# Fitting a minibinder to an HNH domain-containing protein

A histidine sits in a loop beside a hydrophobic stretch of strands, offering a binder both a ring to lean on and a hydrogen-bonding partner. It belongs to our target, an HNH domain-containing protein from the Bacteroidota/Chlorobiota group.

Target sequence: MLDNKKKGNIIMKTNYLCPKCKGVLNVGEYVIFSTRNKNHDVGLLLLHPELGNYKVVKHPDYNYEEGENLEFFCPICHKSLSTGGEKKLVKILMVDKNKTFNVLFSQIAGEKSTYKIIGDNVEAFGKHKLKYLDFLNSLDNYPYKNTKTL

The starting design is a 70-residue minibinder: MKNRFSIKDGKLYFNGKRFSPESLRKSGLDIEEIIYEFLDFVAEYKKKNPKELQDAYRRFVEVLQFFFRQ

The predicted pose of the binder on its target:
């Protein structure tokens, strides 16, 4: 059985949802967020839907500094997407072929750490992927491992 | 060039009408063009009252998803 789906040659439609309102965050070839920087300026960020691809589209006049904690909000229901803990992580849902994953990524500007989670399985992406991996693999972080608990 | 988006009474308009899937169909714009025009609109408008953008964000996302989800 050949399971070789060429990622570069097939446009894979993966839906990302706000965990609170369940609204779809996909817009074209982007996932869209409302954000607020440390100076309380607000802007839209359009992120690449491929996990581990950190391309960002934004207005050139909306700026923030590397290392800055950005607040992420759902542009539909306007609620915060932060996990609320001491770890600076955003949480969204990813729906792929009847499976729902928790996707967490760093809200720290320039930090390339993304995690795809279902049940006990954590798949990590990005050059900073080790930063939160031990935390997320811990049993104490069970709510991040089950979409029902959120 | 003048931006076609506007906000009237807290609601998002395009070419003087409520922004809708019909706005996209009539415009002939591709998705990148409409996204960049909206980003430019937001960058200008937010300097006045960023809280008035909540309906605009929601409406923009809903219309694009409706138009392109099919």
């Amino acid at each position: 059985m050949l399971d070789n789906k060429k990622k570069g040659n097939i446009i894979m439609k993966t839906n990302y949802l706000c965990p609170k309102c369940k609204g779809v965050l996909n817009v074209g070839e982007y996932v869209i967020f409302s954000t607020r920087n440390k100076n309380h300026d607000v802007g839209l960020l359009l992120l690449h839907p491929e996990l581990g691809n950190y391309k960002v589209v934004k207005h050139p006049d909306y700026n923030y500094e590397e290392g800055e904690n950005l607040e992420f909000f759902c542009p539909i229901c306007h609620k915060s997407l932060s996990t609320g803990g001491e770890k600076k992580l955003v949480k969204i849902l990813m729906v792929d072929k009847n499976k729902t994953f928790n996707v967490l990524f760093s809200q720290i500007a320039g930090e390339k750490s993304t995690y795809k989670i279902i049940g006990d399985n954590v798949e990590a992406f990005g050059k900073h992927k080790l930063k939160y991996l031990d935390f997320l693999n811990s049993l104490d972080n069970y709510p991040y491992k089950n979409t029902k608990t959120l | 060039m003048k931006n076609r988006f506007s906000i009237k009474d807290g609601k998002l308009y395009f070419n003087g009408k409520r922004f809708s899937p019909e706005s996209l169909r009539k415009s002939g714009l591709d998705i990148e063009e409409i996204i960049y025009e909206f980003l430019d609109f937001v960058a200008e408008y937010k300097k006045k009252n960023p809280k008035e953008l909540q309906d605009a964000y929601r409406r923009f996302v809903e219309v694009l998803q409706f138009f392109f989800r099919q």

The binder's helix 2 runs past that histidine, H59, and target Y30, L44 and L46. Helix 3 covers target I32 and the loops around V24 and P75. Every structure and binding outcome here comes from computation rather than experiment. Each trial mutates the parent sequence, meaning the best binder so far.

## Trial 1

Q: What does E32→R + V42→N do in helix 2?

A: Predicted affinity falls sharply. Binder E32 rests against target Y30 and hydrogen-bonds to it, whereas R32 forms a salt bridge with target E29. Binder I35 also leaves Y30, and the new N42 only grazes the target. Losing the tyrosine may be costly, but neither mutation is tested alone.

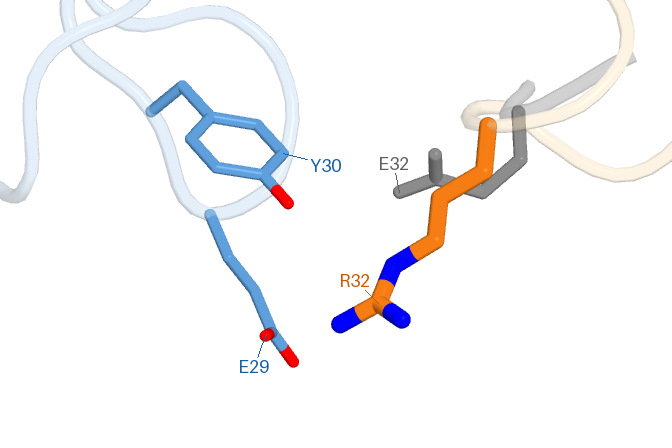
E32→R, with the old side chain in gray, the new one in orange and target E29 and Y30 in blue. Each close-up shows one of several predicted models, with close polar atoms joined by dashes; the discussion ignores those that don't recur across predictions.

## Trial 2

Q: How does E62→S, in helix 3, fare?

A: Predicted affinity is lower. Neither side chain has a steady target partner, yet binder Y57 and R58 lose contact with target P75, and binder V61 with target V27. Serine favors helices less than glutamate does, so the effect may be indirect.

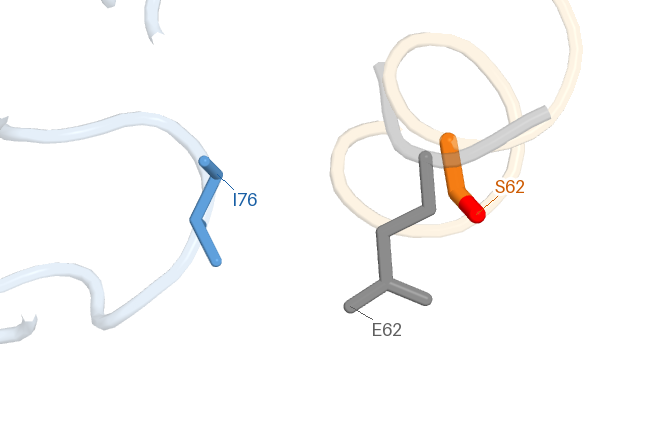
E62→S, shown with target I76.

## Trial 3

Q: What follows from F38→L + F60→E, which replaces a phenylalanine in each interface helix?

A: Predicted affinity is far lower, and no reliable bound arrangement emerges. In the parent sequence, F38 covers target L44 and F60 covers target I32. Shrinking one and charging the other probably suits these nonpolar strand residues poorly.

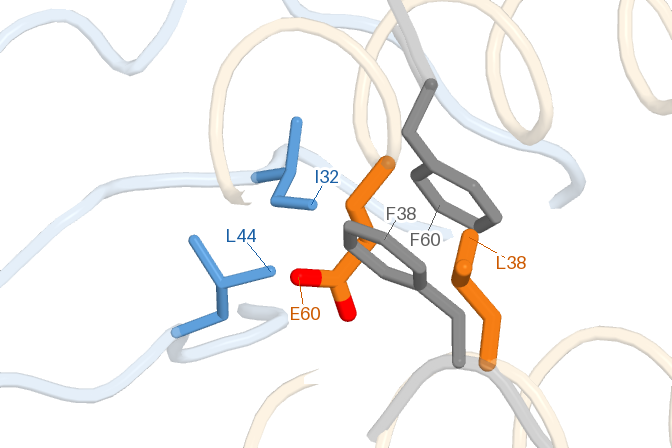
F38→L + F60→E, with target I32 and L44.

## Trial 4

Q: What about F38→Y + R58→E, adding a hydroxyl and reversing a charge?

A: Predicted affinity falls steeply, leaving the binder's placement uncertain. The parent's R58 lies against target I76 and makes a backbone-to-backbone hydrogen bond with target P75. Glutamate might disturb that fit, or the hydroxyl might sit badly near target L44; the trial cannot separate them.

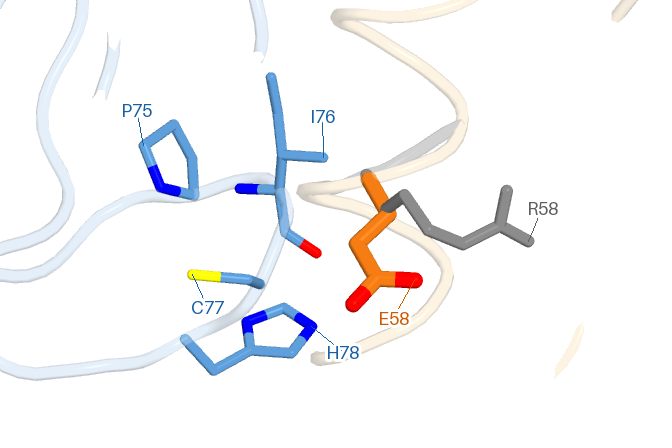
R58→E laid onto the parent's pose, with target P75, I76, C77 and H78.

## Trial 5

Q: How does helix 2 take the larger side chains of I35→F + V42→M?

A: Predicted affinity is much lower. Binder I35 nestles among target V27, Y30 and L46, while F35 meets target L44, L46, V57 and K58 in a shifted pose. Binder M42 finds no steady partner, and binder Y57 loses target S34 and P75. The new ring may be too bulky for the original seat.

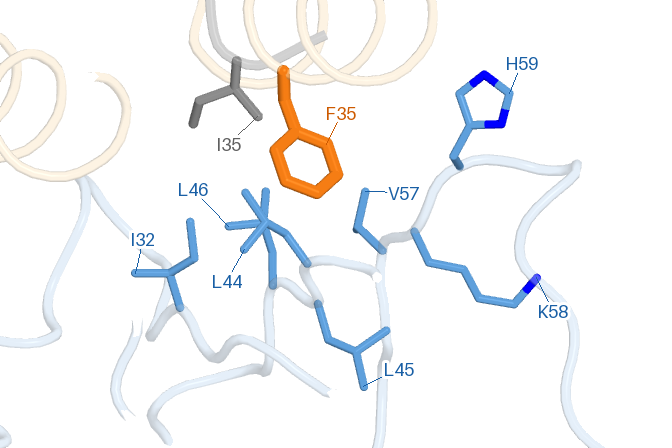
I35→F, with target residues including L44, L46, V57 and K58.

## Trial 6

Q: What happens with A43→V, in helix 2?

A: Predicted affinity rises, and V43 joins the parent sequence. Both alanine and valine lean on target H59, so the partner is unchanged. Valine's extra methyl groups plausibly cover the histidine ring more fully.

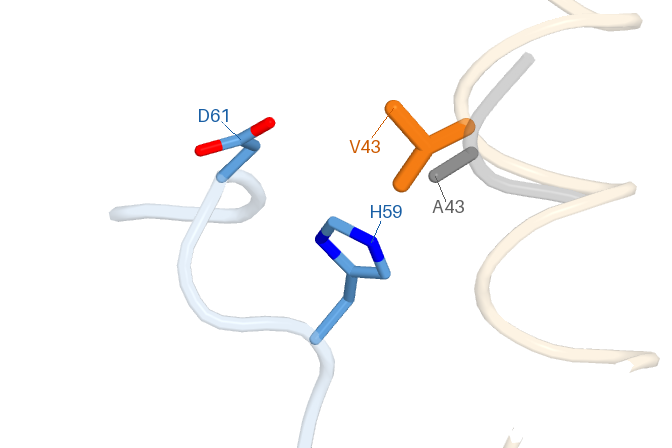
A43→V, with target H59 and D61.

## Trial 7

Q: Where does Y36→M + Q54→E, spanning helices 2 and 3, lead?

A: Predicted affinity falls, so the parent sequence stands. Binder position 36 has no steady partner in either model, and E54 keeps the glutamine's packing and backbone hydrogen bond with target H78. The contacts do not explain the drop.

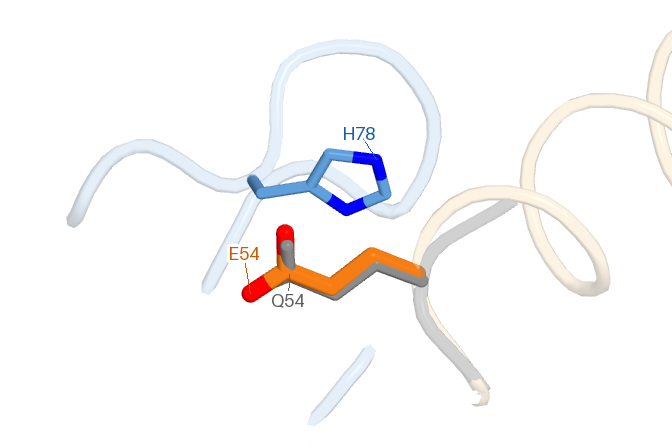
Q54→E, with target H78.

## Trial 8

Q: What comes of L39→I, which moves a side-chain branch in helix 2?

A: Predicted affinity falls a long way. Binder L39 spans target L44, L46, K58 and H59. Isoleucine keeps L44 and H59 but trades the others for target G43. The binder shifts, and its V43 leaves H59. Branching nearer the backbone seems to be a poor shape for this spot.

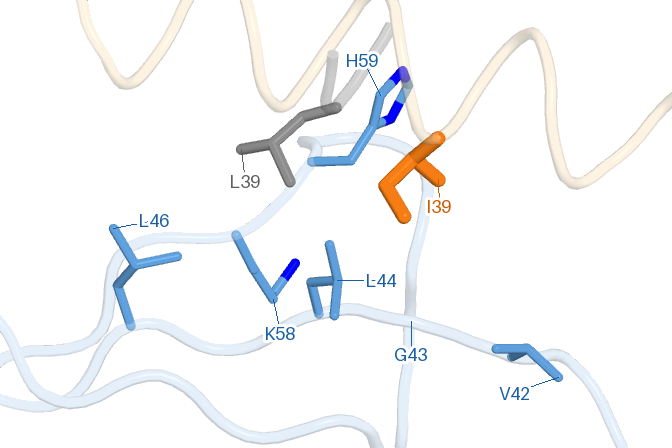
L39→I, with target V42, G43, L44, L46, K58 and H59.

## Trial 9

Q: How does Y57→F + Q65→V, removing polar groups from helix 3, compare?

A: Predicted affinity is higher, and both mutations carry forward. Binder F57 retains target S34, L44 and P75 and adds target V42. Binder V65 still touches target V24 but gives up hydrogen bonds to the backbone of V24 and N26. Dropping the tyrosine hydroxyl may suit a largely nonpolar patch, though neither mutation can claim the gain alone.

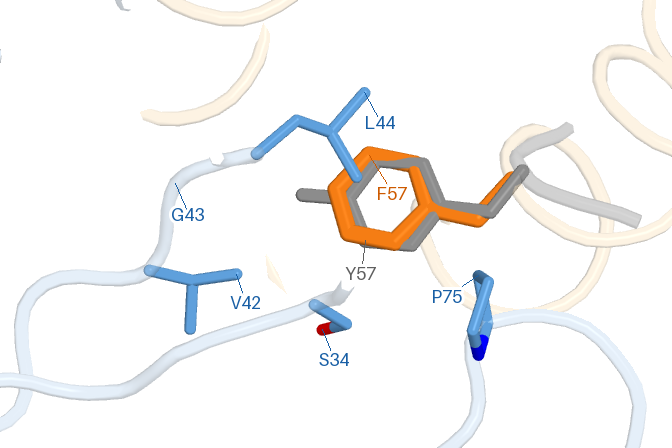
Y57→F, with target S34, V42, G43, L44 and P75.

## Trial 10

Q: What does Y36→M do by itself?

A: Predicted affinity is far lower. In the current parent sequence, Y36 rests on target V57, whereas methionine merely brushes target P60. Binder I31 and L39 also lose target G28 and L46, respectively. The ring may help seat helix 2, even though its own contact is not steady in every model.

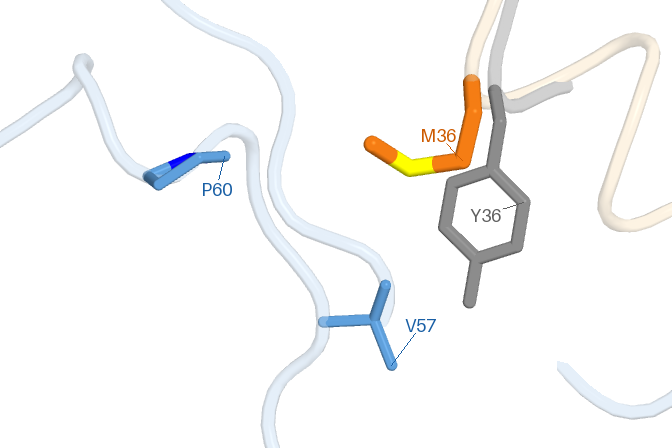
Y36→M, with target V57 and P60.

## Trial 11

Q: What is the effect of E32→D + F38→Y + F57→L + R58→K, each a swap for a related residue?

A: Predicted affinity falls heavily, and the binder cannot be placed with confidence. The original residues touch target Y30, L44, P75 and I76, among others. Charges are preserved, which suggests that length and shape matter, but no single mutation can be blamed.

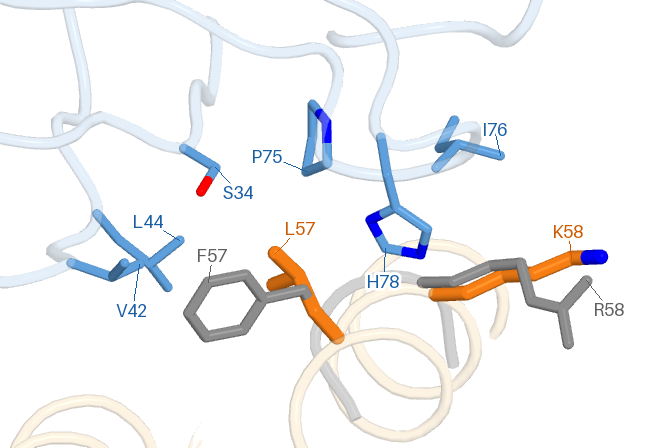
F57→L + R58→K, with target S34, V42, L44, P75, I76 and H78.

## Trial 12

Q: How does helix 3 respond to L64→I?

A: Predicted affinity is much lower, with no dependable model of the complex. The parent's L64 sits against target V27. Isoleucine is similarly hydrophobic, so its different shape or weaker preference for helices is the likelier cause.

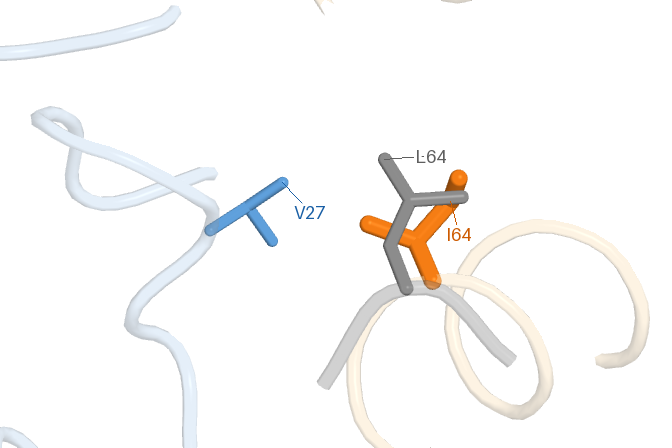
L64→I, with target V27.

## Trial 13

Q: What happens with L39→I + V65→Q, which restores the starting glutamine?

A: Predicted affinity falls sharply. Binder Q65 regains its hydrogen bonds to the backbone of target V24 and N26, but binder I39 again misses target L46 and K58. The pose shifts and binder V43 leaves target H59. The resemblance to trial 8 points toward the isoleucine.

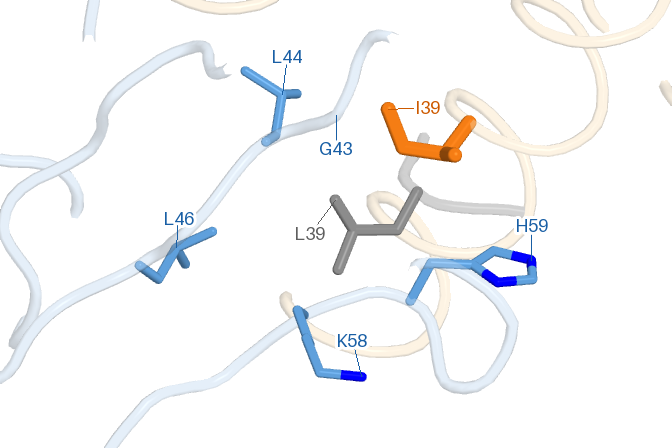
L39→I, with target G43, L44, L46, K58 and H59.

## Trial 14

Q: What does the hydrophobic reshuffle F38→W + V42→W + F57→I + V61→I bring?

A: Predicted affinity is far lower, and the bound position is unresolved. The parent's F38, V42 and F57 all lie near target L44, while its V61 touches target I32, P75 and I76. Two tryptophans could crowd the area around L44, although the isoleucines may contribute.

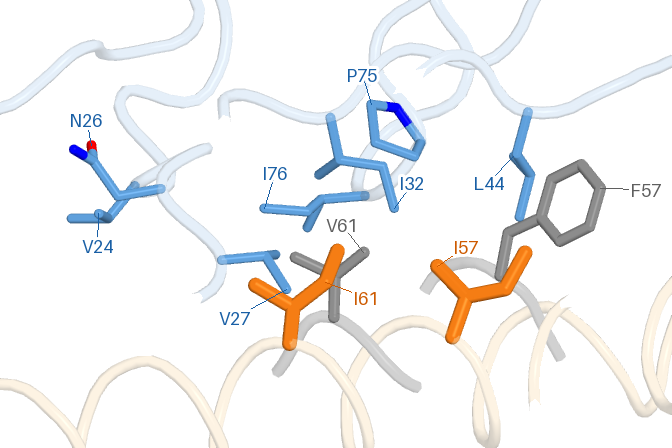
F57→I + V61→I, with target residues including V27, I32, L44, P75 and I76.

## Trial 15

Q: How does L39→I alone fare in the current parent sequence?

A: Predicted affinity again falls steeply. Binder I39 holds only target L44 and H59, losing L46 and K58. As the binder shifts, its I35 leaves target V27 and its V43 leaves H59. New contacts from binder E32 and Y36 apparently cannot compensate.

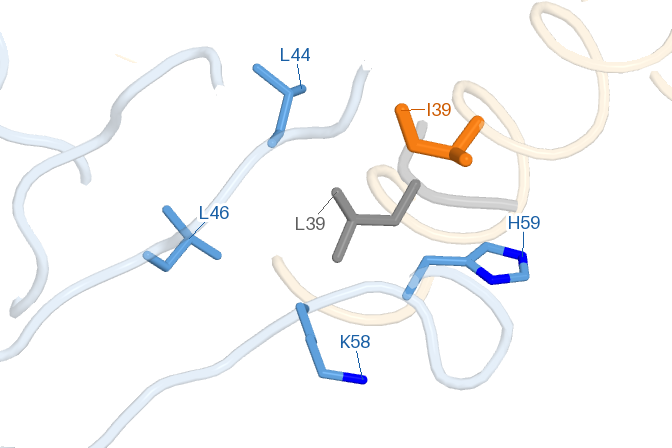
L39→I, with target L44, L46, K58 and H59.

## Trial 16

Q: What results from I31→L + L39→M + K46→Q + R58→L, across both interface helices?

A: Predicted affinity is much lower. Binder L31 trades target G28 for Y30, and binder M39, like isoleucine, misses target L46 and K58. Neutral Q46 on the binder keeps a hydrogen bond to the backbone of target V42 but loses the salt bridge to target D41. Binder L58 touches target I76 without the backbone bond to P75. Any of these changes could matter.

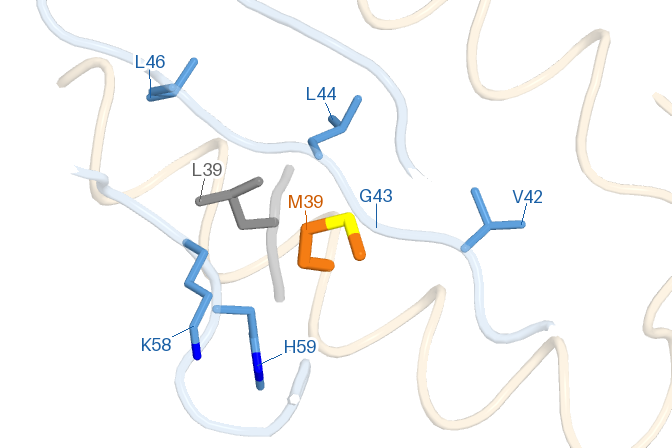
L39→M, with target V42, G43, L44, L46, K58 and H59.

## Trial 17

Q: What results from Q54→E + E62→L + V65→Q + F68→E, all in helix 3?

A: Predicted affinity rises, making this the parent sequence. Binder Q65 recovers hydrogen bonds to the backbone of target V24 and N26, and E68 bonds to the backbone of target G28, where phenylalanine had no steady contact. Binder E54 keeps target H78, and L62, like the glutamate it replaces, only skims target I76. The added bonds may outweigh the packing that binder I31 and I35 lose around target V27, but the credit belongs to the whole set.

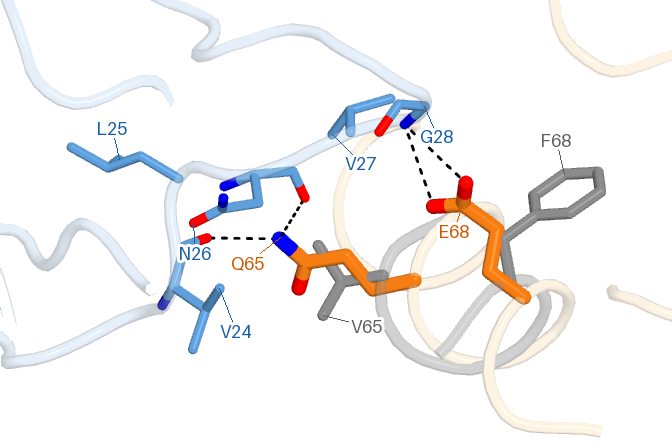
V65→Q + F68→E, with target V24, L25, N26, V27 and G28.

## Trial 18

Q: What does D40→A + F57→I do, shrinking a side chain in each interface helix?

A: Predicted affinity is about unchanged, and the parent sequence is retained. Binder A40 touches target H59 without aspartate's hydrogen bond, and binder I57 keeps target L44 and P75 but loses S34 and V42. Binder I35 and L39 also lose some packing. New contacts may offset this: binder V42 meets target V42 and L44, and binder V43 reaches target D61.

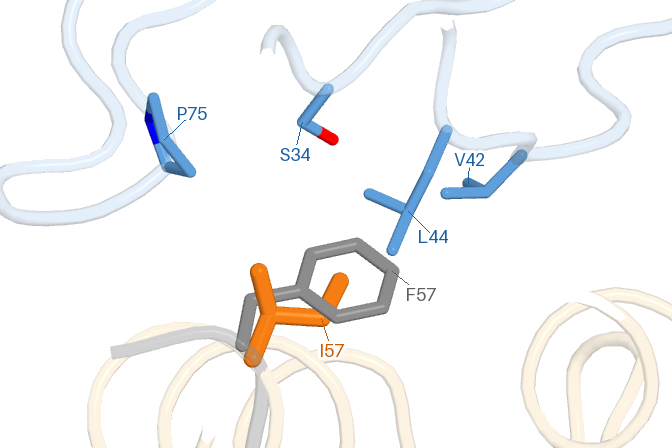
F57→I, with target S34, V42, L44 and P75.

## What this target wants

The best design comes from trial 17: MKNRFSIKDGKLYFNGKRFSPESLRKSGLDIEEIIYEFLDFVVEYKKKNPKELEDAFRRFVLVLQFFERQ

It differs from the start by A43→V + Q54→E + Y57→F + E62→L + F68→E. Its predicted affinity is far higher, and its interface is modelled with confidence.

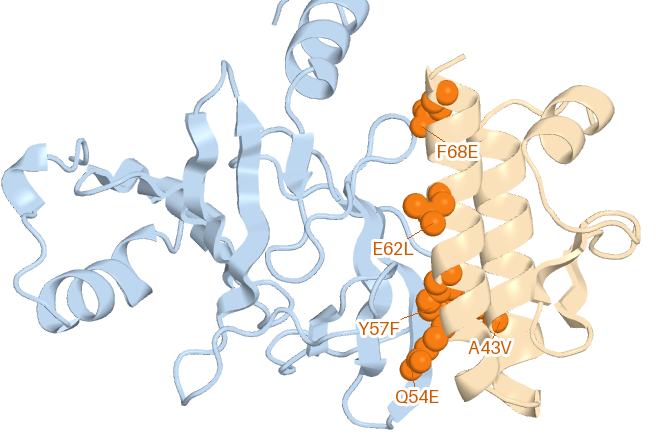
The whole final complex, with the target in pale blue, the binder in pale orange and side chains that differ from the start as orange spheres.

On helix 2, the predictions favor leucine at binder position 39, spanning target L44, L46, K58 and H59. Single mutations also support valine over alanine at 43, against target H59, and tyrosine over methionine at 36, near target V57. Combined mutations give weaker grounds for keeping binder E32 and I35 on target Y30, binder F38 on target L44, and the positive binder K46 beside target D41.

On helix 3, they favor leucine at 64, against target V27. The best design also puts hydrophobic F57 and V61 around target P75, with binder R58 alongside target I76 and the backbone of binder E54 bonded to target H78. Its polar Q65 and E68 bond to the target's backbone from V24 to G28. None of these latter choices is tested alone, and isoleucine at 57 is tolerated together with D40→A.

Above all, the predictions argue against isoleucine at binder positions 39 and 64. They also disfavor serine at 62 and, less certainly, extra bulk at 35, 38 and 42 or a charge at 60. They favor a closely fitted hydrophobic center, edged by polar groups that reach the target's loops.